Minibinder design against a Pseudomonadota cytochrome c

The target was a cytochrome c from Pseudomonadota, a member of a family of heme proteins known for electron transfer. The site was a largely hydrophobic surface formed by its methionine-rich N-terminal region, neighbouring helices and loops, and the C-terminal tail.

Target sequence: MQKMQQMMQQQIQMMKPELQRKVKDLTPETKQLLLRIYSQHSRHSSQITLRHVMHEVLADYQSMIVGIVTDNPEQAADSARRLADHRIPRGGLLPYLKLEDVTNEKLSLLASFNDNVEGNAKRLADAAEGGDMAKASSYLTDITTGCIGCHQVFRGVPGISTLLR

Starting binder, 71 residues: SRRRRRREFLRLARIIARHQLDDEEDLAEFIRIADEAEEDDDDLDEKAAKLIQILGRGDPEAAAFNMALLQ

Predicted structure:
């Protein structure tokens, strides 16, 4: 474990100085939030970036709409559950964040966006399976608001990684 | 306890590895060593060092950031 700690410190010091400073200021609560988000997603990709993951999410979002308006509970619920457990893109979350967004204030917003998007997708699935398409439609609105909110805070290029976009 | 801390560290490390490592063989090697470190007290320092070595593969900034999350 002491050898492990030394090797971890060596890797951490390979970050660019400005990123090291930002990471140093992250609280344990912020770090636990990021680990919690990772643990709540069971799918990852070794091949695709955030842009492609967002296309997959859009396809699931569109499929939920079809399920709702055609009174198809299985399609609505299956699509919503795929969205709730969407892939984490290649490299994890960090490569796609702007350096200025690596703060406790901005990263703490991920909790509410995760609940607004992934959380409401699960609620939509349950409502659709229960036959309540009006309630499913209301959750779709909340999901949409979550997508918009997260994009308004975090949208922008370049992220920290020059290779992953 | 020390064994409970090790189990929790290995749980979090597996989660990070699944989302960070780009190579299936690297991930398979990581999981194999993590399982051994959870079940067997032998060579824990060497097993832990190997796990960190594997996590350092791939994008350097992502690897470093994810390692900082484990501290």
């Amino acid at each position: 474990m002491q050898k492990m700690q030394q090797m971890m410190q060596q890797q951490i010091q390979m970050m660019k100085p400005e990123l090291q400073r930002k990471v140093k200021d992250l609280t344990p609560e912020t770090k636990q939030l990021l680990l919690r988000i990772y643990s709540q997603h069971s799918r990852h990709s070794s091949q695709i970036t955030l842009r492609h993951v967002m296309h997959e999410v859009l396809a699931d979002y569109q499929s939920m709409i079809v399920g709702i308006v055609t009174d198809n509970p299985e399609q609505a619920a299956d699509s919503a559950r795929r969205l709730a457990d969407h892939r984490i893109p290649r490299g994890g979350l960090l490569p796609y964040l702007k350096l200025e967004d690596v703060t406790n204030e901005k990263l703490s917003l991920l909790a509410s966006f995760n609940d607004n998007v992934e959380g409401n997708a699960k609620r939509l699935a349950d409502a659709a399976e229960g036959g309540d398409m009006a309630k499913a439609s209301s959750y779709l609105t909340d999901i949409t608001t979550g997508c918009i909110g997260c994009h308004q805070v975090f949208r922008g290029v370049p992220g920290i990684s020059t290779l992953l976009r | 306890s020390r064994r409970r801390r090790r189990r929790e560290f290995l749980r979090l490390a597996r989660i990070i590895a699944r989302h960070q490592l780009d190579d299936e063989e690297d991930l398979a090697e990581f999981i194999r060593i993590a399982d051994e470190a959870e079940e067997d007290d032998d060579d824990l320092d060497e097993k832990a060092a190997k796990l960190i070595q594997i996590l350092g593969r791939g994008d350097p900034e992502a690897a470093a950031f994810n390692m900082a999350l484990l501290q």

Nothing here was measured, and every structure and binding outcome was a prediction. Each mutant was made from the baseline, the best design so far, and compared with it. All changes were in the binder.

Mutant 1 combined Phe9→Val, His19→Arg, Asp45→Val and Asn66→Phe, and computed binding fell sharply. The model could not place it reliably, leaving only the old contacts to reason from. Phe9 had rested on target Met4, Asp45 had hydrogen-bonded to the backbone of target Met1, and His19 had sat among target Tyr38, His41 and Ile88. Valine cannot make the aspartate's bond, and a long, charged arginine may have fitted poorly there.

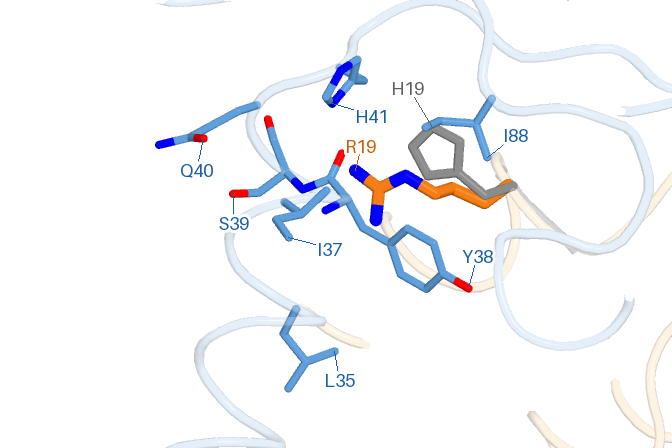
His19→Arg, overlaid on the earlier pose near target Tyr38, His41 and Ile88, with the old side chain gray, the new one orange and target residues blue. Only one of the repeated predictions is pictured each time, with dashes for its possible hydrogen bonds; the text counts only contacts that most of the models share.

With Ala64→Gly and Met67→Asp, mutant 2 ranked far lower and had no dependable pose. Both positions lay in the binder's fourth helix, Ala64 against target Met15 and Met67 against target Gln11. Glycine and aspartate tend to weaken helices, and both removed nonpolar surface.

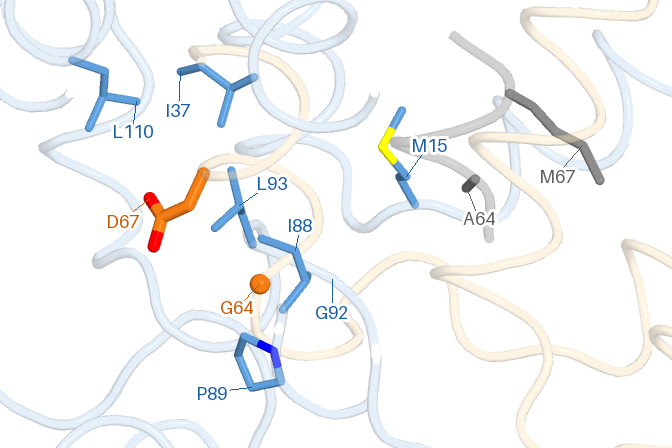
Met67→Asp and Ala64→Gly, overlaid on the earlier pose, with target Met15, Ile88 and Leu93.

Mutant 3 carried Ile15→Leu, Ala48→Val, Ile52→Ala and Ala68→Val and was much less likely to bind, by the model. Its position was uncertain. Ile52 had covered target Met4, Met7 and Met8, which alanine could hardly do. The valines added branching where alanines had met target Met4 and Ile12, and leucine altered the shape presented to target Tyr38 and Ser39.

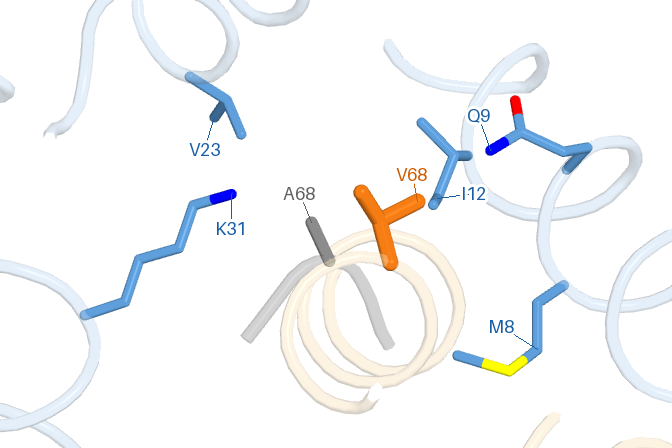
Ala68→Val, overlaid on the earlier pose near target Ile12, Val23 and Lys31.

Leu12→Phe, Ala64→Pro, Phe65→Trp and Gln71→Asp, together in mutant 4, were predicted to be very harmful. No convincing complex emerged. Proline may have distorted the fourth helix, while tryptophan needed extra room where Phe65 had lain against target Met15, Val23, Leu26 and Leu94. The other changes put a ring beside target Leu35 and a charge beside target Met8 and Ile12.

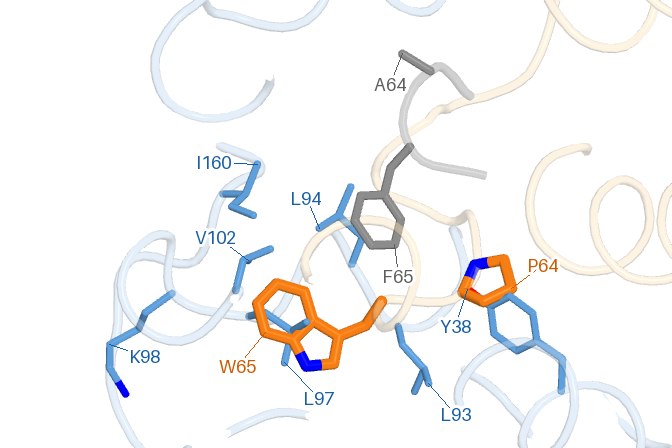
Phe65→Trp and Ala64→Pro, overlaid on the earlier pose, with target Tyr38, Leu94, Val102 and Ile160.

In mutant 5, Ala49→Asp and Leu69→Phe sent computed binding far down. The pose became unreliable. Leu69 had nestled against target Lys31, Leu34 and Leu35, where a rigid ring may have been too bulky. Aspartate might have paired with target Lys3, the neighbour of Ala49, but any such benefit was not enough.

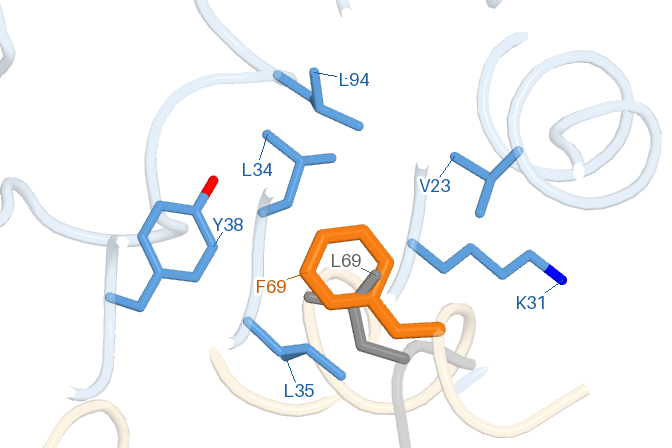
Leu69→Phe with target Lys31, Leu34, Leu35 and Tyr38.

Mutant 6, with Ile15→Phe, Arg18→Gln, Ile52→Ala and Glu61→Tyr, ranked well below the baseline. It could not be docked with confidence. Arg18 and Glu61 had only grazed the target, so the likelier causes were a ring crowding target Tyr38 at position 15 and, again, the loss of Ile52 from the target's methionines.

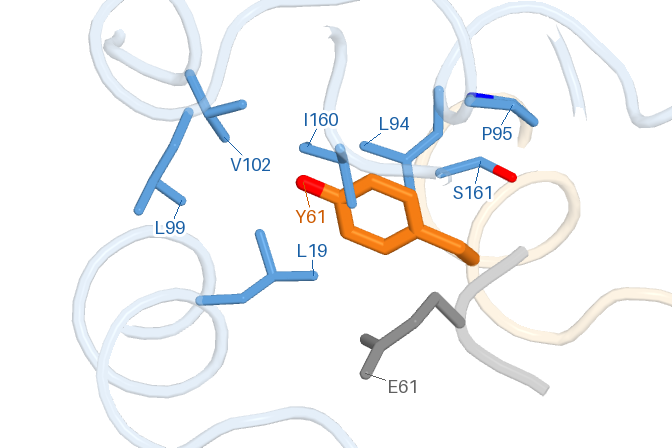
Glu61→Tyr, overlaid on the earlier pose near target Leu19, Pro95 and Ile160.

Mutant 7 paired His19→Val with Gln71→Asn, and computed binding rose sharply. Val19 gave up the histidine's hydrogen bonds to the backbone of target Tyr38 and His41. It kept contact with Tyr38 and Ile88, and its own backbone bond moved from target Gly92 to Gly91. Binder Ile16, Arg18 and Phe65 gained contacts with target Tyr38, His44 and Ile160, respectively. Asn71 lost the glutamine's bond to target Gln9 and only brushed the surface. The compact valine therefore seemed the likelier contributor, perhaps by letting the first helix settle closer, although it was not tested alone. This mutant became the baseline.

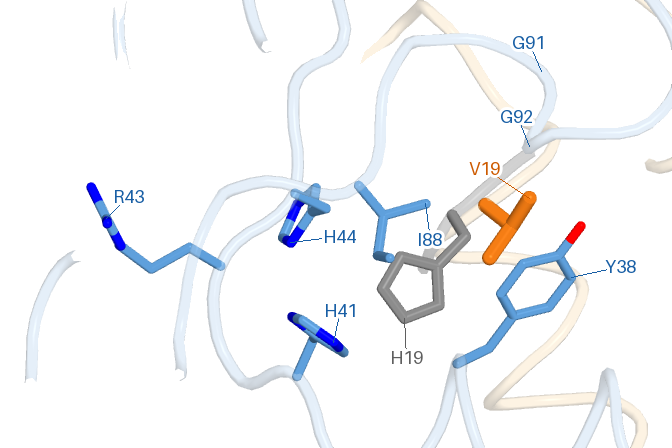
His19→Val with target Tyr38, His41, Ile88, Gly91 and Gly92.

Phe9→Leu, Leu10→Val, Leu12→Val and Phe65→Val made mutant 8 far less likely to bind, by the model. Its placement was unresolved. Phe9 had spanned target Met1, Met4 and Met8, and Phe65 had reached target Leu19, Val23, Leu94, Val102 and Ile160. Shrinking both probably left gaps, and three new valines may also have weakened the helices.

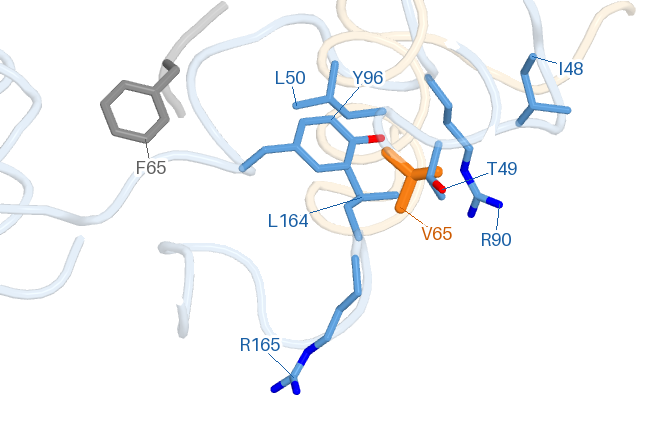
Phe65→Val, overlaid on the earlier pose, with target Arg90, Tyr96 and Leu164.

Mutant 9 brought in Leu10→Met, Leu12→Asn, Leu44→Glu and Asn71→Leu, and it ranked higher. Leu71 now lay against target Gln5, Met8 and Gln9, plausibly giving the binder's C-terminus a firmer hydrophobic hold. Asn12 still touched target Leu35 despite being polar. Met10 had no consistent target contact, Glu44 only skimmed target Met1, and binder Ala62 lost touch with target Gly91. The gain could not be assigned to one change, and all four entered the baseline.

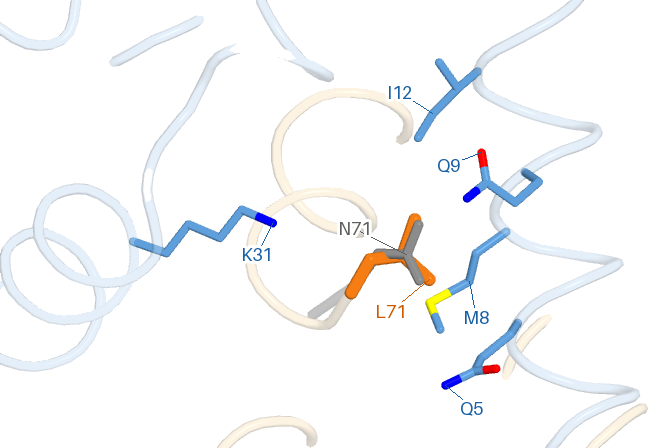
Asn71→Leu with target Gln5, Met8, Gln9 and Ile12.

For mutant 10, Leu21→Glu and Ala62→Leu, computed binding dropped steeply. The contacts did little to explain it. Glu21 stayed at the fringe near target Ser46, and Leu62 met target Pro95 just as the alanine had. In the binder's first helix, Ile15 gained target Leu35 while Ile16 lost target Tyr38.

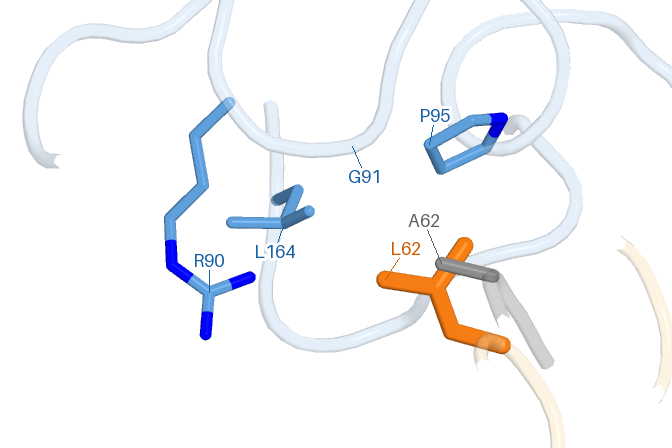
Ala62→Leu with target Arg90, Gly91, Pro95 and Leu164.

Glu46→Ala, Ala48→Gly and Phe65→Leu in mutant 11 were predicted to be helpful. Leu65 kept target Leu19, Leu94, Pro95 and Ile160 but no longer reached Val23 or Val102. Gly48 largely withdrew from target Met4, and position 46 stayed off the interface. Binder Ile15, Ala49 and Asp59 picked up target Leu35, Lys3 and Leu163, respectively, while binder Glu61 lost target Leu19. The smaller residues may have allowed better seating overall. All three changes were carried into the baseline.

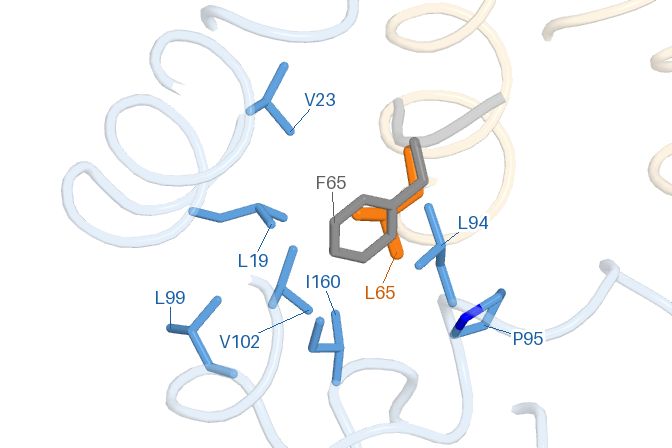
Phe65→Leu with target Leu19, Val23, Leu94, Pro95 and Ile160.

Mutant 12 had Phe9→Glu, Arg18→Ala and Ala68→Lys and ranked far lower. The model found no trustworthy arrangement. Glutamate put a charge where a ring had covered three target methionines, and alanine probably could not reach target His44. Ala68 had sat against target Val23 with its backbone bonded to target Lys31, an unpromising place for a long, positive side chain.

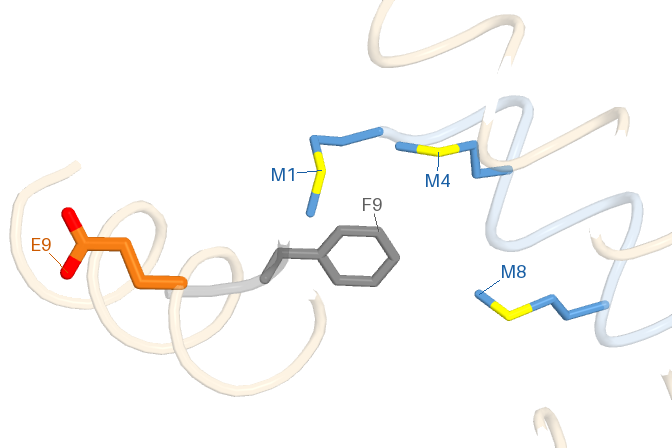
Phe9→Glu, overlaid on the earlier pose near target Met1, Met4 and Met8.

Computed binding with Gln53→Met and Leu65→Phe, mutant 13, went down. The restored ring regained target Val23 and Val102, but binder Ala49 lost target Lys3, Ala64 lost target Ile12, and Asp59 shifted from target Leu163 to Leu164. Met53 made no lasting contact. Together with mutant 11, this suggested that leucine suited position 65 better despite touching less, though neither comparison isolated it.

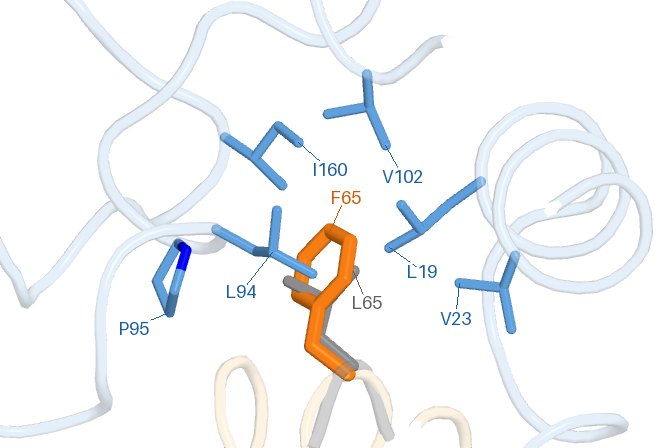
Leu65→Phe with target Leu19, Val23, Leu94, Val102 and Ile160.

Mutant 14 combined Arg18→Thr, Glu44→Trp and Leu69→Ile, a set predicted to be strongly harmful. Its binding mode was unclear. Threonine shortened the side chain facing target His44, and tryptophan added bulk near target Met1. Isoleucine branches closer to the backbone than leucine and may not have matched the space beside target Lys31, Leu34 and Leu94.

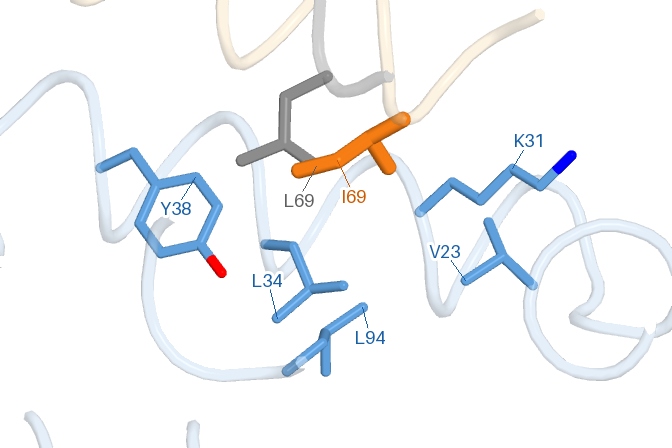
Leu69→Ile, overlaid on the earlier pose near target Lys31, Leu34 and Leu94.

After Phe9→Val, Pro60→Gln and Leu65→Arg, mutant 15 was much less likely to bind, by the model. It had no credible pose. Arginine would have brought a charge among target Leu19, Leu94 and Ile160, and valine offered the target's methionines little cover. Pro60, whose backbone had bonded to target Gln11, may also have helped start the fourth helix.

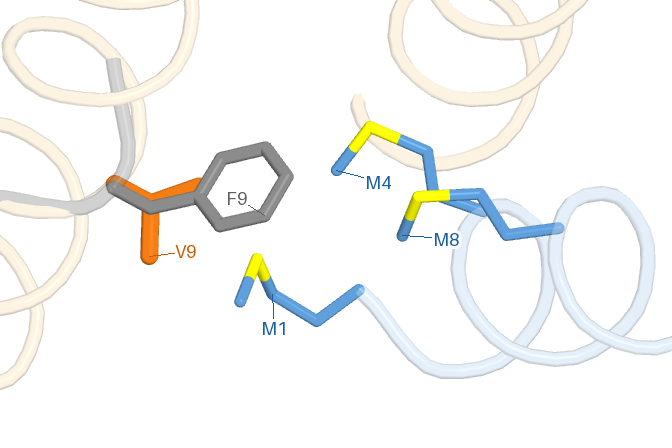
Phe9→Val, overlaid on the earlier pose near target Met1, Met4 and Met8.

Mutant 16, with Asn12→Met, Arg18→Asn, Pro60→Phe and Ala64→Met, fell far down the ranking. Its location could not be settled. Ala64 had fitted against target Ile12 and Met15, so enlarging it and nearby Pro60 may have pushed the helix away. Asparagine also had less reach toward target His44, while methionine seemed reasonable beside target Leu35.

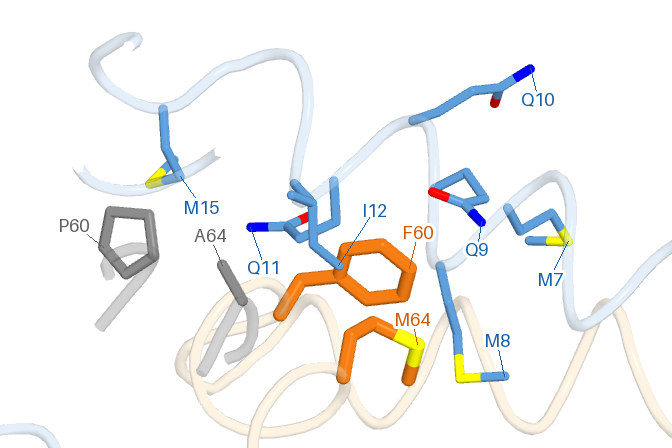
Ala64→Met and Pro60→Phe, overlaid on the earlier pose near target Gln11, Ile12 and Met15.

Ala49→Gly and Glu61→Gln lowered computed binding in mutant 17. Without its methyl group, position 49 lost target Lys3 and only grazed Met4 and Met7. Gln61 stayed against target Met15 and Ile160 but exchanged a hydrogen bond to the backbone of target Thr162 for bonds to the backbone of Met14 and Lys16. Binder Ile16 also lost target Tyr38. Either thinner packing or the lost link to the target's tail could have been responsible.

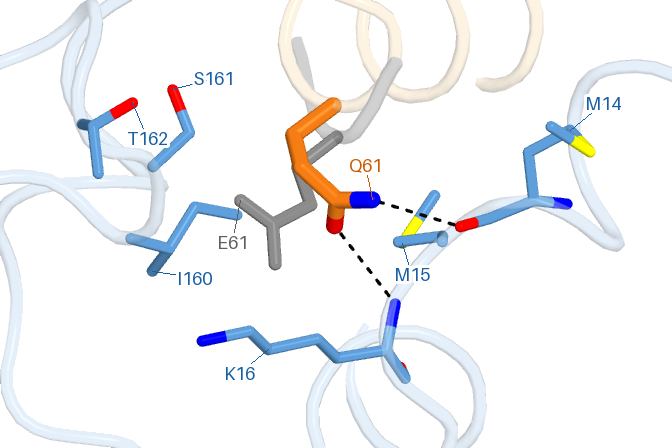
Glu61→Gln with target Met14, Met15, Lys16, Ile160 and Thr162.

The best design overall was mutant 11, which ranked far above the start and had a confidently predicted interface. It carried Leu10→Met, Leu12→Asn, His19→Val, Leu44→Glu, Glu46→Ala, Ala48→Gly, Phe65→Leu and Gln71→Leu.

Final binder: SRRRRRREFMRNARIIARVQLDDEEDLAEFIRIADEAEEDDDDEDAKGAKLIQILGRGDPEAAALNMALLL

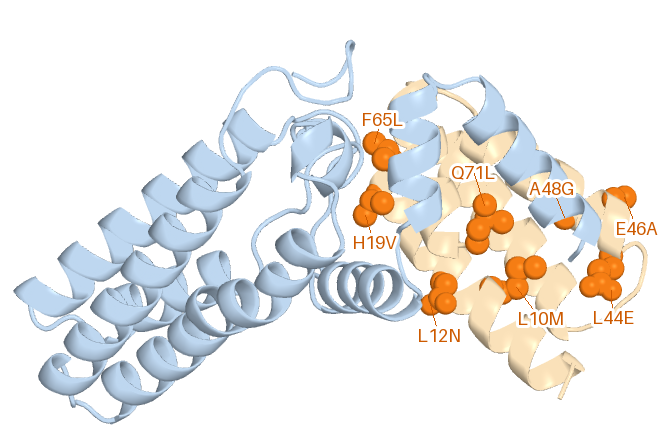
The final complex, with the target pale blue, the binder pale orange and side chains that differ from the start as orange spheres.

The predictions favored hydrophobic side chains of well-matched size, though every mutant combined changes and so each preference was an inference. Binder Phe9, Ile52, Met67 and Leu71 covered the target's N-terminal methionines. Ile15, Ile16 and a compact Val19 lined the target surface formed by Leu35, Tyr38 and Ile88. Binder Leu65 lay against target Leu19, Leu94 and Ile160, and Leu69 against target Leu34 and Leu94. Alanine appeared to suit the close approaches at binder positions 49, 62, 64 and 68.

Around that core, the favored design kept Arg18 against target His44, a salt bridge from Asp22 to target Arg90, and hydrogen bonds from Asp59, Glu61 and Asn66 to target Ser161, Thr162 and Gly91. The predictions argued against shrinking binder Phe9, Arg18 or Ile52, placing charges at 9, 65, 67 or 68, enlarging those alanines, and replacing Pro60 or Leu69.